A nanobody against scorpion beta-toxin Ct16

A leucine flanked by lysines marks a loop of beta-toxin Ct16, from the scorpion family Buthidae, and the starting nanobody gathers around it. All structures here are predicted, and each binding outcome is computed from the modelled interface rather than measured.

Target sequence: MNYFILLFVATFLLLDVNCKKDGYPVDANNCKFECWKNEYCDELCKAKRAESGYCYKLKLSCWCEGLPDDEPTKTSDRCYGTGR

Starting nanobody: QVQLQESGGGLVQAGGSLRLSCAASGRTESIYSMGWYRQAPGKEREFVATILWNGFIGYADSVKGRFTISRDNAKNTVYLQMNSLKPEDTAVYYCAAGGPDDDYFEWYDDDYKVYWGQGTQVTVSS

Structure prediction before any mutation:
Amino acid sequence: MNYFILLFVATFLLLDVNCKKDGYPVDANNCKFECWKNEYCDELCKAKRAESGYCYKLKLSCWCEGLPDDEPTKTSDRCYGTGR
Amino acid sequence: QVQLQESGGGLVQAGGSLRLSCAASGRTESIYSMGWYRQAPGKEREFVATILWNGFIGYADSVKGRFTISRDNAKNTVYLQMNSLKPEDTAVYYCAAGGPDDDYFEWYDDDYKVYWGQGTQVTVSS
């Protein structure tokens, strides 16, 4: 039996089973979370079950890494309300 | 597809002022934010200031009250007015431009989401 083939297949399957995504978290209105500090976004992202988060300063918006695939992230649709 | 051209760097005495400019060209309709970062020797690049297409402005704490970012939409140009300069402001200053709120792109390919200028040196002497 070829352990290299089994090892590569097992490793590849484990990566595929982890259905995670990165993106801008949104509220119910498809509006991003404005931010200044990384800690705020890291806490917000972890509360949404992401692995981590930070404040993307160029856009003043929280960015989450490793969100569950079913967590809403910013789409091209309009932000309804006072957001962008 | 977007080119950024910086100018205005130089040597200045502590307490002095400089004004940096960054002119954008190419597909400028895709620019939704522009800002400034800086990098001193031996340090990581750090955020300085940003201005969003909707007019929101952000500053790093270390420059608040001393630096002012502004935009001239007719020229696709942003400015960084730097007053009360200190030796610790010495760095290469980079203009950055970001696109729309896009879907996730490959985590290794930041060049498709942020455009960078070549940098301009600012040196503040004691």

Numbering runs sequentially along each chain and follows no antibody scheme. The leucine is target L58. Binder S33 in CDR1 and T50 in CDR2 hydrogen-bond to its backbone, while A96 and V114 in CDR3 lie against it. Binder L52 rests on target K59 and L60, and binder D101 forms salt bridges with target K32 and K59. Every change is made in the binder, and each variant is compared with its parent, the best design so far.

G99W+D101L, in CDR3, scores far below the parent. In the parent, the G99 backbone hydrogen-bonds to target K59, one of the lysines that pair with D101. The variant cannot be placed reliably on the toxin. Taking an acid away from those lysines is a plausible cost, but the bulk of tryptophan may matter too.

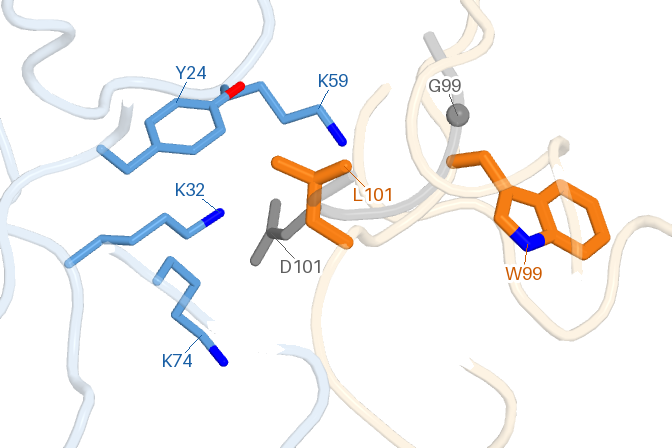
D101L and G99W beside target Y24, K32, K59 and K74, with old side chains gray, new ones orange and target residues blue. Here and below, any dashes link polar atoms that lie close in one sampled model; only those that persist from model to model count as bonds in the text.

With F56L+D109P, computed binding goes up. In CDR2, F56 lies against target E34 and R84, whereas leucine keeps E34 and trades R84 for W36 and L60. This greasier setting probably suits an aliphatic side chain. Position 109 in CDR3 has no lasting contact before or after, though proline could help by stiffening the loop. This variant becomes the parent.

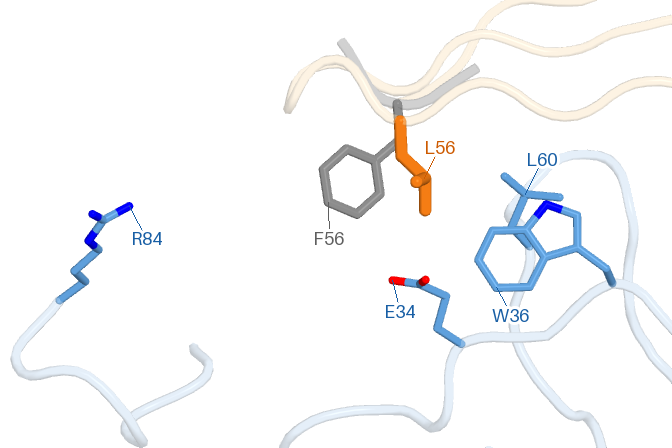
F56L with target E34, W36, L60 and R84.

D103I+P109V scores level with the parent, which stays. CDR3 loses the contact of D103 with target T75, and valine at 109 finds no steady partner. Neither that contact nor the proline seems essential at this stage.

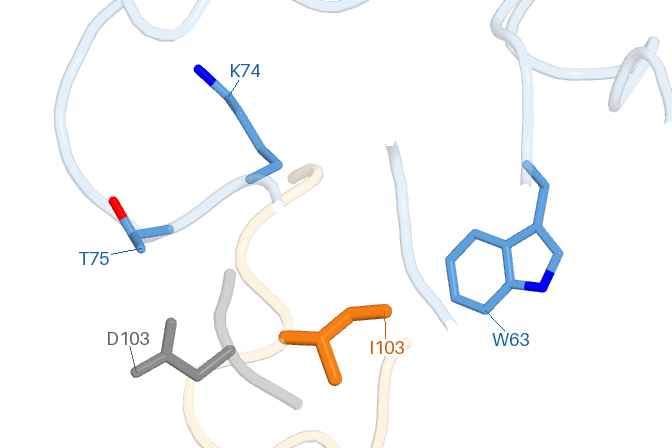
D103I near target W63, K74 and T75.

S33D+T50W sends computed binding sharply down. The small hydroxyl residues that hydrogen-bond to the backbone of target L58 are both replaced, and no dependable pose emerges. A charge or a large ring probably fits poorly so close to the target's main chain.

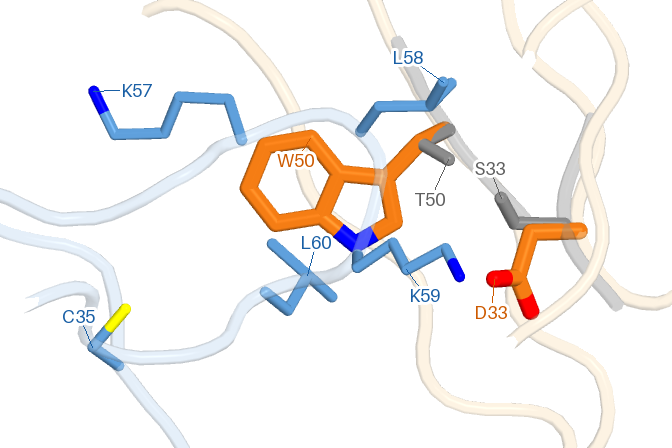
T50W and S33D overlaid on the parent's pose, with target C35, K57, L58, K59 and L60.

S33V+P100I scores far below the parent, and its placement is uncertain. Valine lacks the hydroxyl that serine can offer to target L58. P100 in CDR3 only grazes target K59 and D77, but its ring may shape the loop that carries D101, so either loss could be responsible.

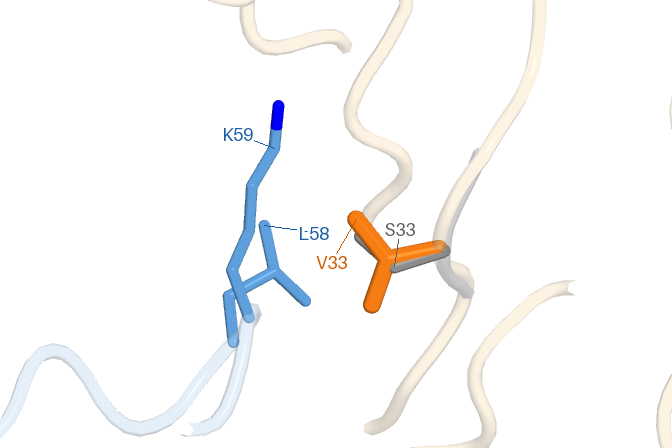
S33V on the parent's pose, beside target L58 and K59.

For L52Y+D101Y, computed binding drops steeply. In this parent, D101 lies against target Y24, K32 and K74 and pairs with K32 and K59, while L52 in CDR2 covers K59 and L60. The variant gives no trustworthy contacts, but tyrosine plausibly crowds position 52 and cannot supply the charge at 101.

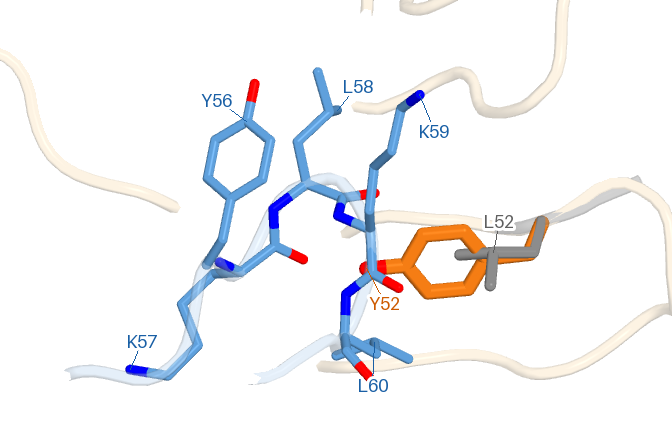
L52Y overlaid on the parent's pose, with target Y56, K57, L58, K59 and L60.

S33V+L52T also lands far below the parent, without a settled pose. The serine hydroxyl is gone again, and threonine offers target K59 and L60 less nonpolar surface than leucine does. Suspicion of S33V grows, although it has a companion change each time.

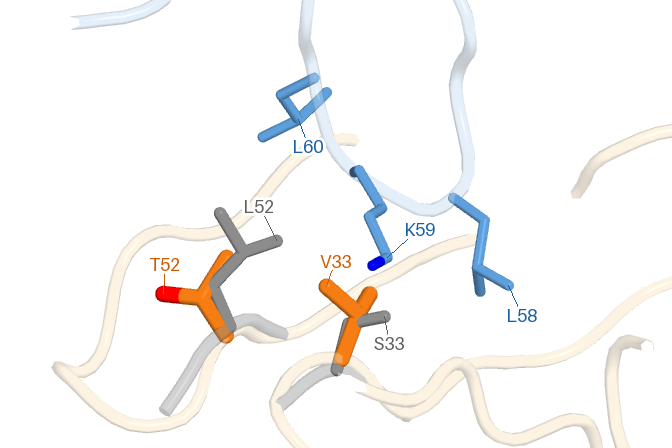
S33V and L52T on the parent's pose, near target L58, K59 and L60.

L52P+P109M leaves computed binding about unchanged, and the parent is kept. Proline at 52 still rests on target K59 and L60, and methionine at 109 has no steady contact. Elsewhere, binder S33, T50 and D102 gain contacts with target K59, K57 and T75 respectively, while binder L56 loses target W36. Position 52 apparently accepts another compact, nonpolar residue.

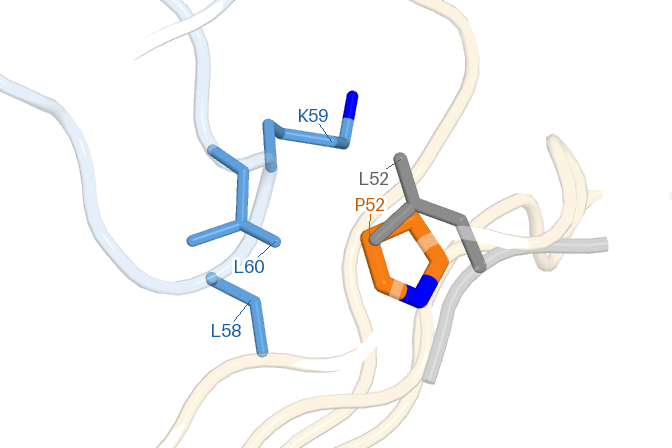
L52P with target L58, K59 and L60.

G99L+K113D, in CDR3, scores above the parent. Leucine keeps the backbone hydrogen bond from position 99 to target K59. K113 has no steady partner, but aspartate there forms a salt bridge with that same target lysine. Binder Y32 also gains a hydrogen bond to target K32 and contact with K59, and binder W53 meets target R84. Reversing a charge near a lysine-rich patch is an attractive explanation, though the leucine may contribute. Both changes are carried forward.

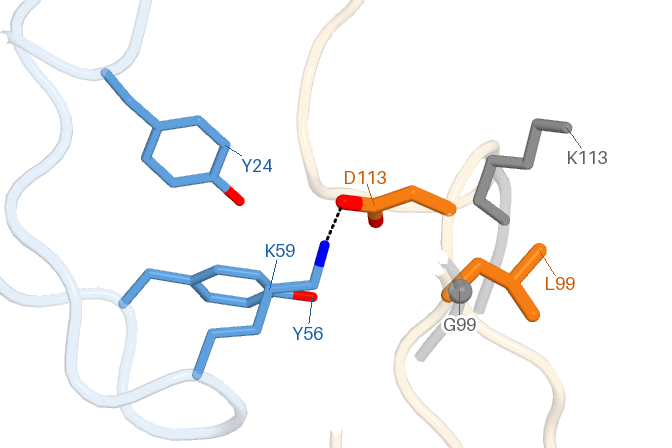
K113D and G99L with target Y24, Y56 and K59.

With S30D+T50R, computed binding falls a long way, and the complex is poorly defined. S30 in CDR1 has no lasting contact in the parent, whereas T50 hydrogen-bonds to target L58 and touches L60. The likelier culprit is therefore arginine, long and positive beside a loop that already carries lysines.

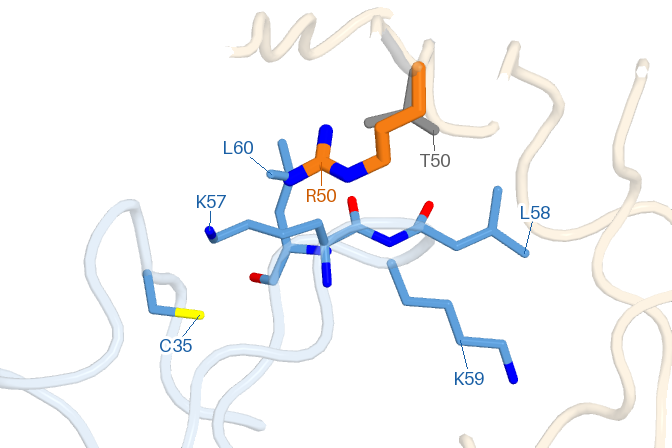
T50R overlaid on the parent's pose, with target C35, K57, L58, K59 and L60.

W53D+Y108N scores below the parent. In CDR2, W53 lies against target R84, and aspartate fails to hold that contact despite its opposite charge, which suggests that the broad ring is useful. N108 in CDR3 merely brushes target Y54. Binder D101 and D110 gain hydrogen bonds to target Y24 and Y56 respectively, but the salt bridge from binder D113 to target K59 is lost.

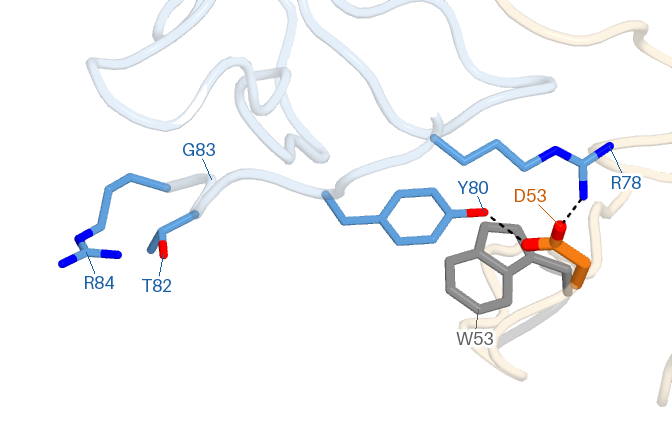
W53D near target R78, Y80, T82, G83 and R84.

I57M+Y108R roughly ties with the parent and is not kept. Either residue at CDR2 position 57 only skims target W36 and L60. Unlike the tyrosine, R108 reaches target W63 and forms a salt bridge with D22. Binder D110 and D113 gain hydrogen bonds to target Y56, while binder W53 loses target R84. New contacts need not improve a design, perhaps because losses elsewhere offset them.

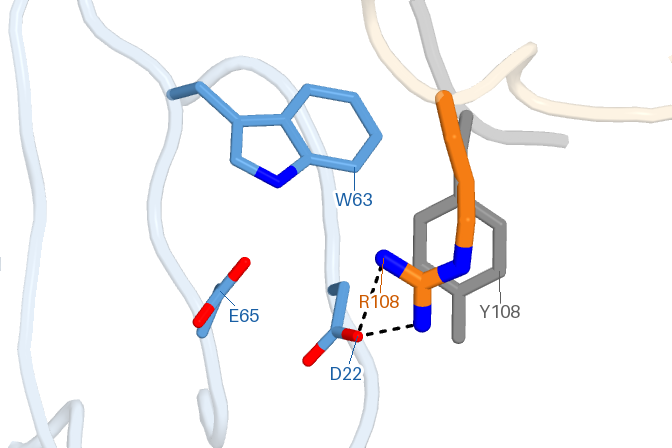
Y108R with target D22, W63 and E65.

With L52E+Y108L, computed binding goes far down and no reliable pose remains. Y108 has no steady contact to lose, so the glutamate is the stronger suspect. Although target K59 is positive, L52 probably uses its hydrocarbon stem, together with target L60, as a nonpolar surface ill suited to an acid.

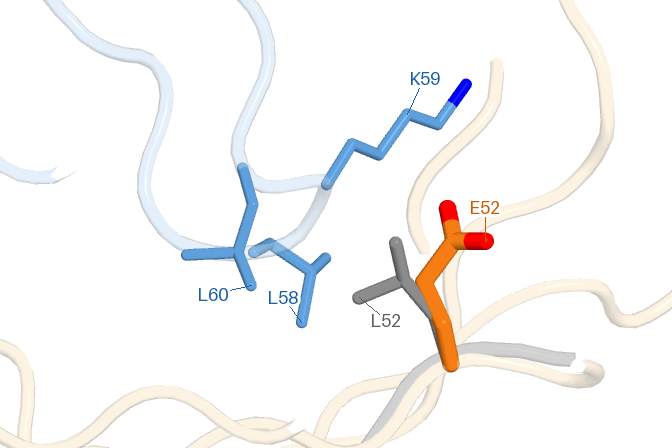
L52E on the parent's pose, beside target L58, K59 and L60.

M34L+D102E scores above the parent and replaces it. Before and after, CDR1 position 34 only grazes target L58, and CDR3 position 102 only grazes target K74, T75 and S76, so their own contacts do not explain the gain. The effect may be indirect: binder W53 now touches target T82, and binder D103 hydrogen-bonds to the backbone and side chain of target S76.

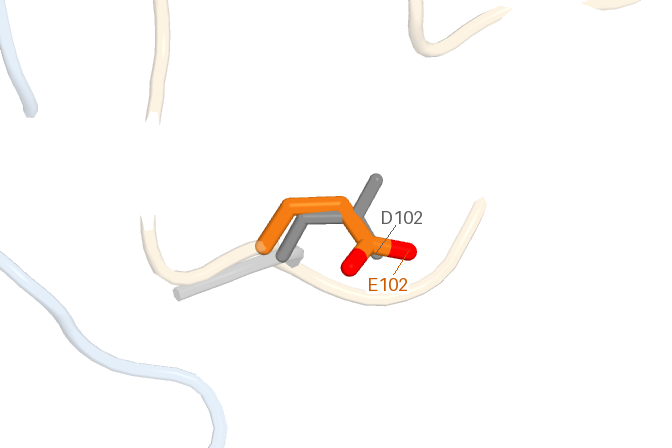
D102E, with no target residue close enough to be drawn.

S33E+L52Y scores far below the parent. In the parent, S33 hydrogen-bonds to the backbone of target L58 and L52 covers target K59 and L60, but the variant finds no convincing position on the toxin. Both new side chains are larger, and glutamate also puts a charge where the hydroxyl was, so either may keep the binder from closing around this loop.

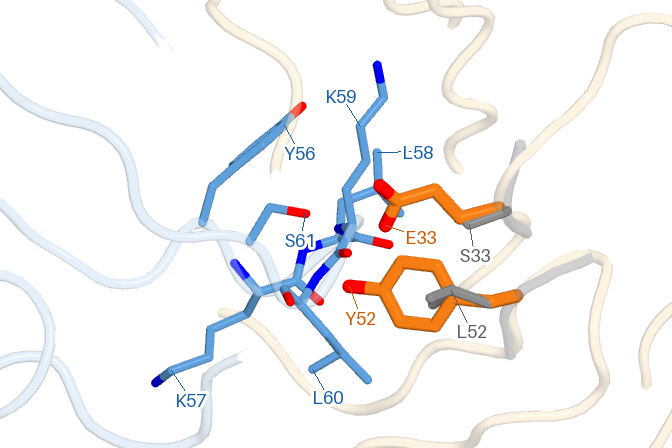
L52Y and S33E overlaid on the parent's pose, with target Y56, K57, L58, K59, L60 and S61.

L99W+D110F brings computed binding down. Tryptophan preserves the backbone hydrogen bond to target K59, and F110 in CDR3 lies against target Y56, which the aspartate only brushes. However, binder D103 loses its hydrogen bonds and packing with target S76. The added bulk may shift CDR3, though neither change can be singled out.

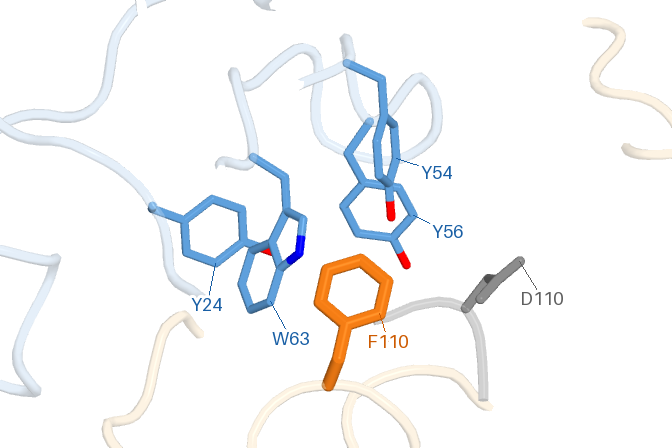
D110F with target Y24, Y54, Y56 and W63, the parent overlaid on the variant's pose.

The best design overall is thus F56L+D109P+G99L+K113D+M34L+D102E. It scores far above the start, and its interface is predicted with confidence.

Final nanobody: QVQLQESGGGLVQAGGSLRLSCAASGRTESIYSLGWYRQAPGKEREFVATILWNGLIGYADSVKGRFTISRDNAKNTVYLQMNSLKPEDTAVYYCAAGLPDEDYFEWYPDDYDVYWGQGTQVTVSS

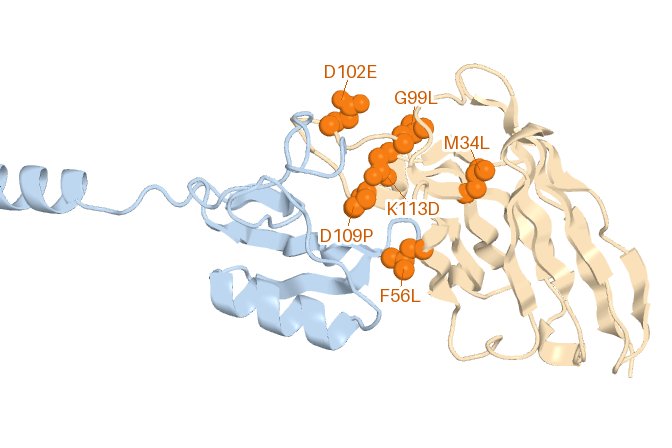
The whole final complex, with the target pale blue, the binder pale orange and side chains that differ from the start as orange spheres.

The predictions favor a binder that encloses target L58 and its neighbours. Small hydroxyl residues at binder positions 33 and 50 bond to its backbone, binder Y37, A96 and V114 pack around it, and a compact nonpolar residue at 52, leucine or proline, covers target K59 and L60. They also favor acids at binder 101 and 113 for the patch formed by target K32 and K59, supported by binder Y32 and the backbone of L99. Toward the rim, the preferred design has leucine at 56 against target W36 and L60, tryptophan at 53 against target T82 and R84, and aspartate at 103 bonded to target S76.

Because the changes come in pairs, these single-position preferences remain inferences. On that footing, the predictions argue against losing the hydroxyl at 33, adding bulk or charge at 33 or 50, putting a polar, acidic or large aromatic residue at 52, and removing the acid at 101. An extra contact at the rim may not help computed binding if it displaces an existing one.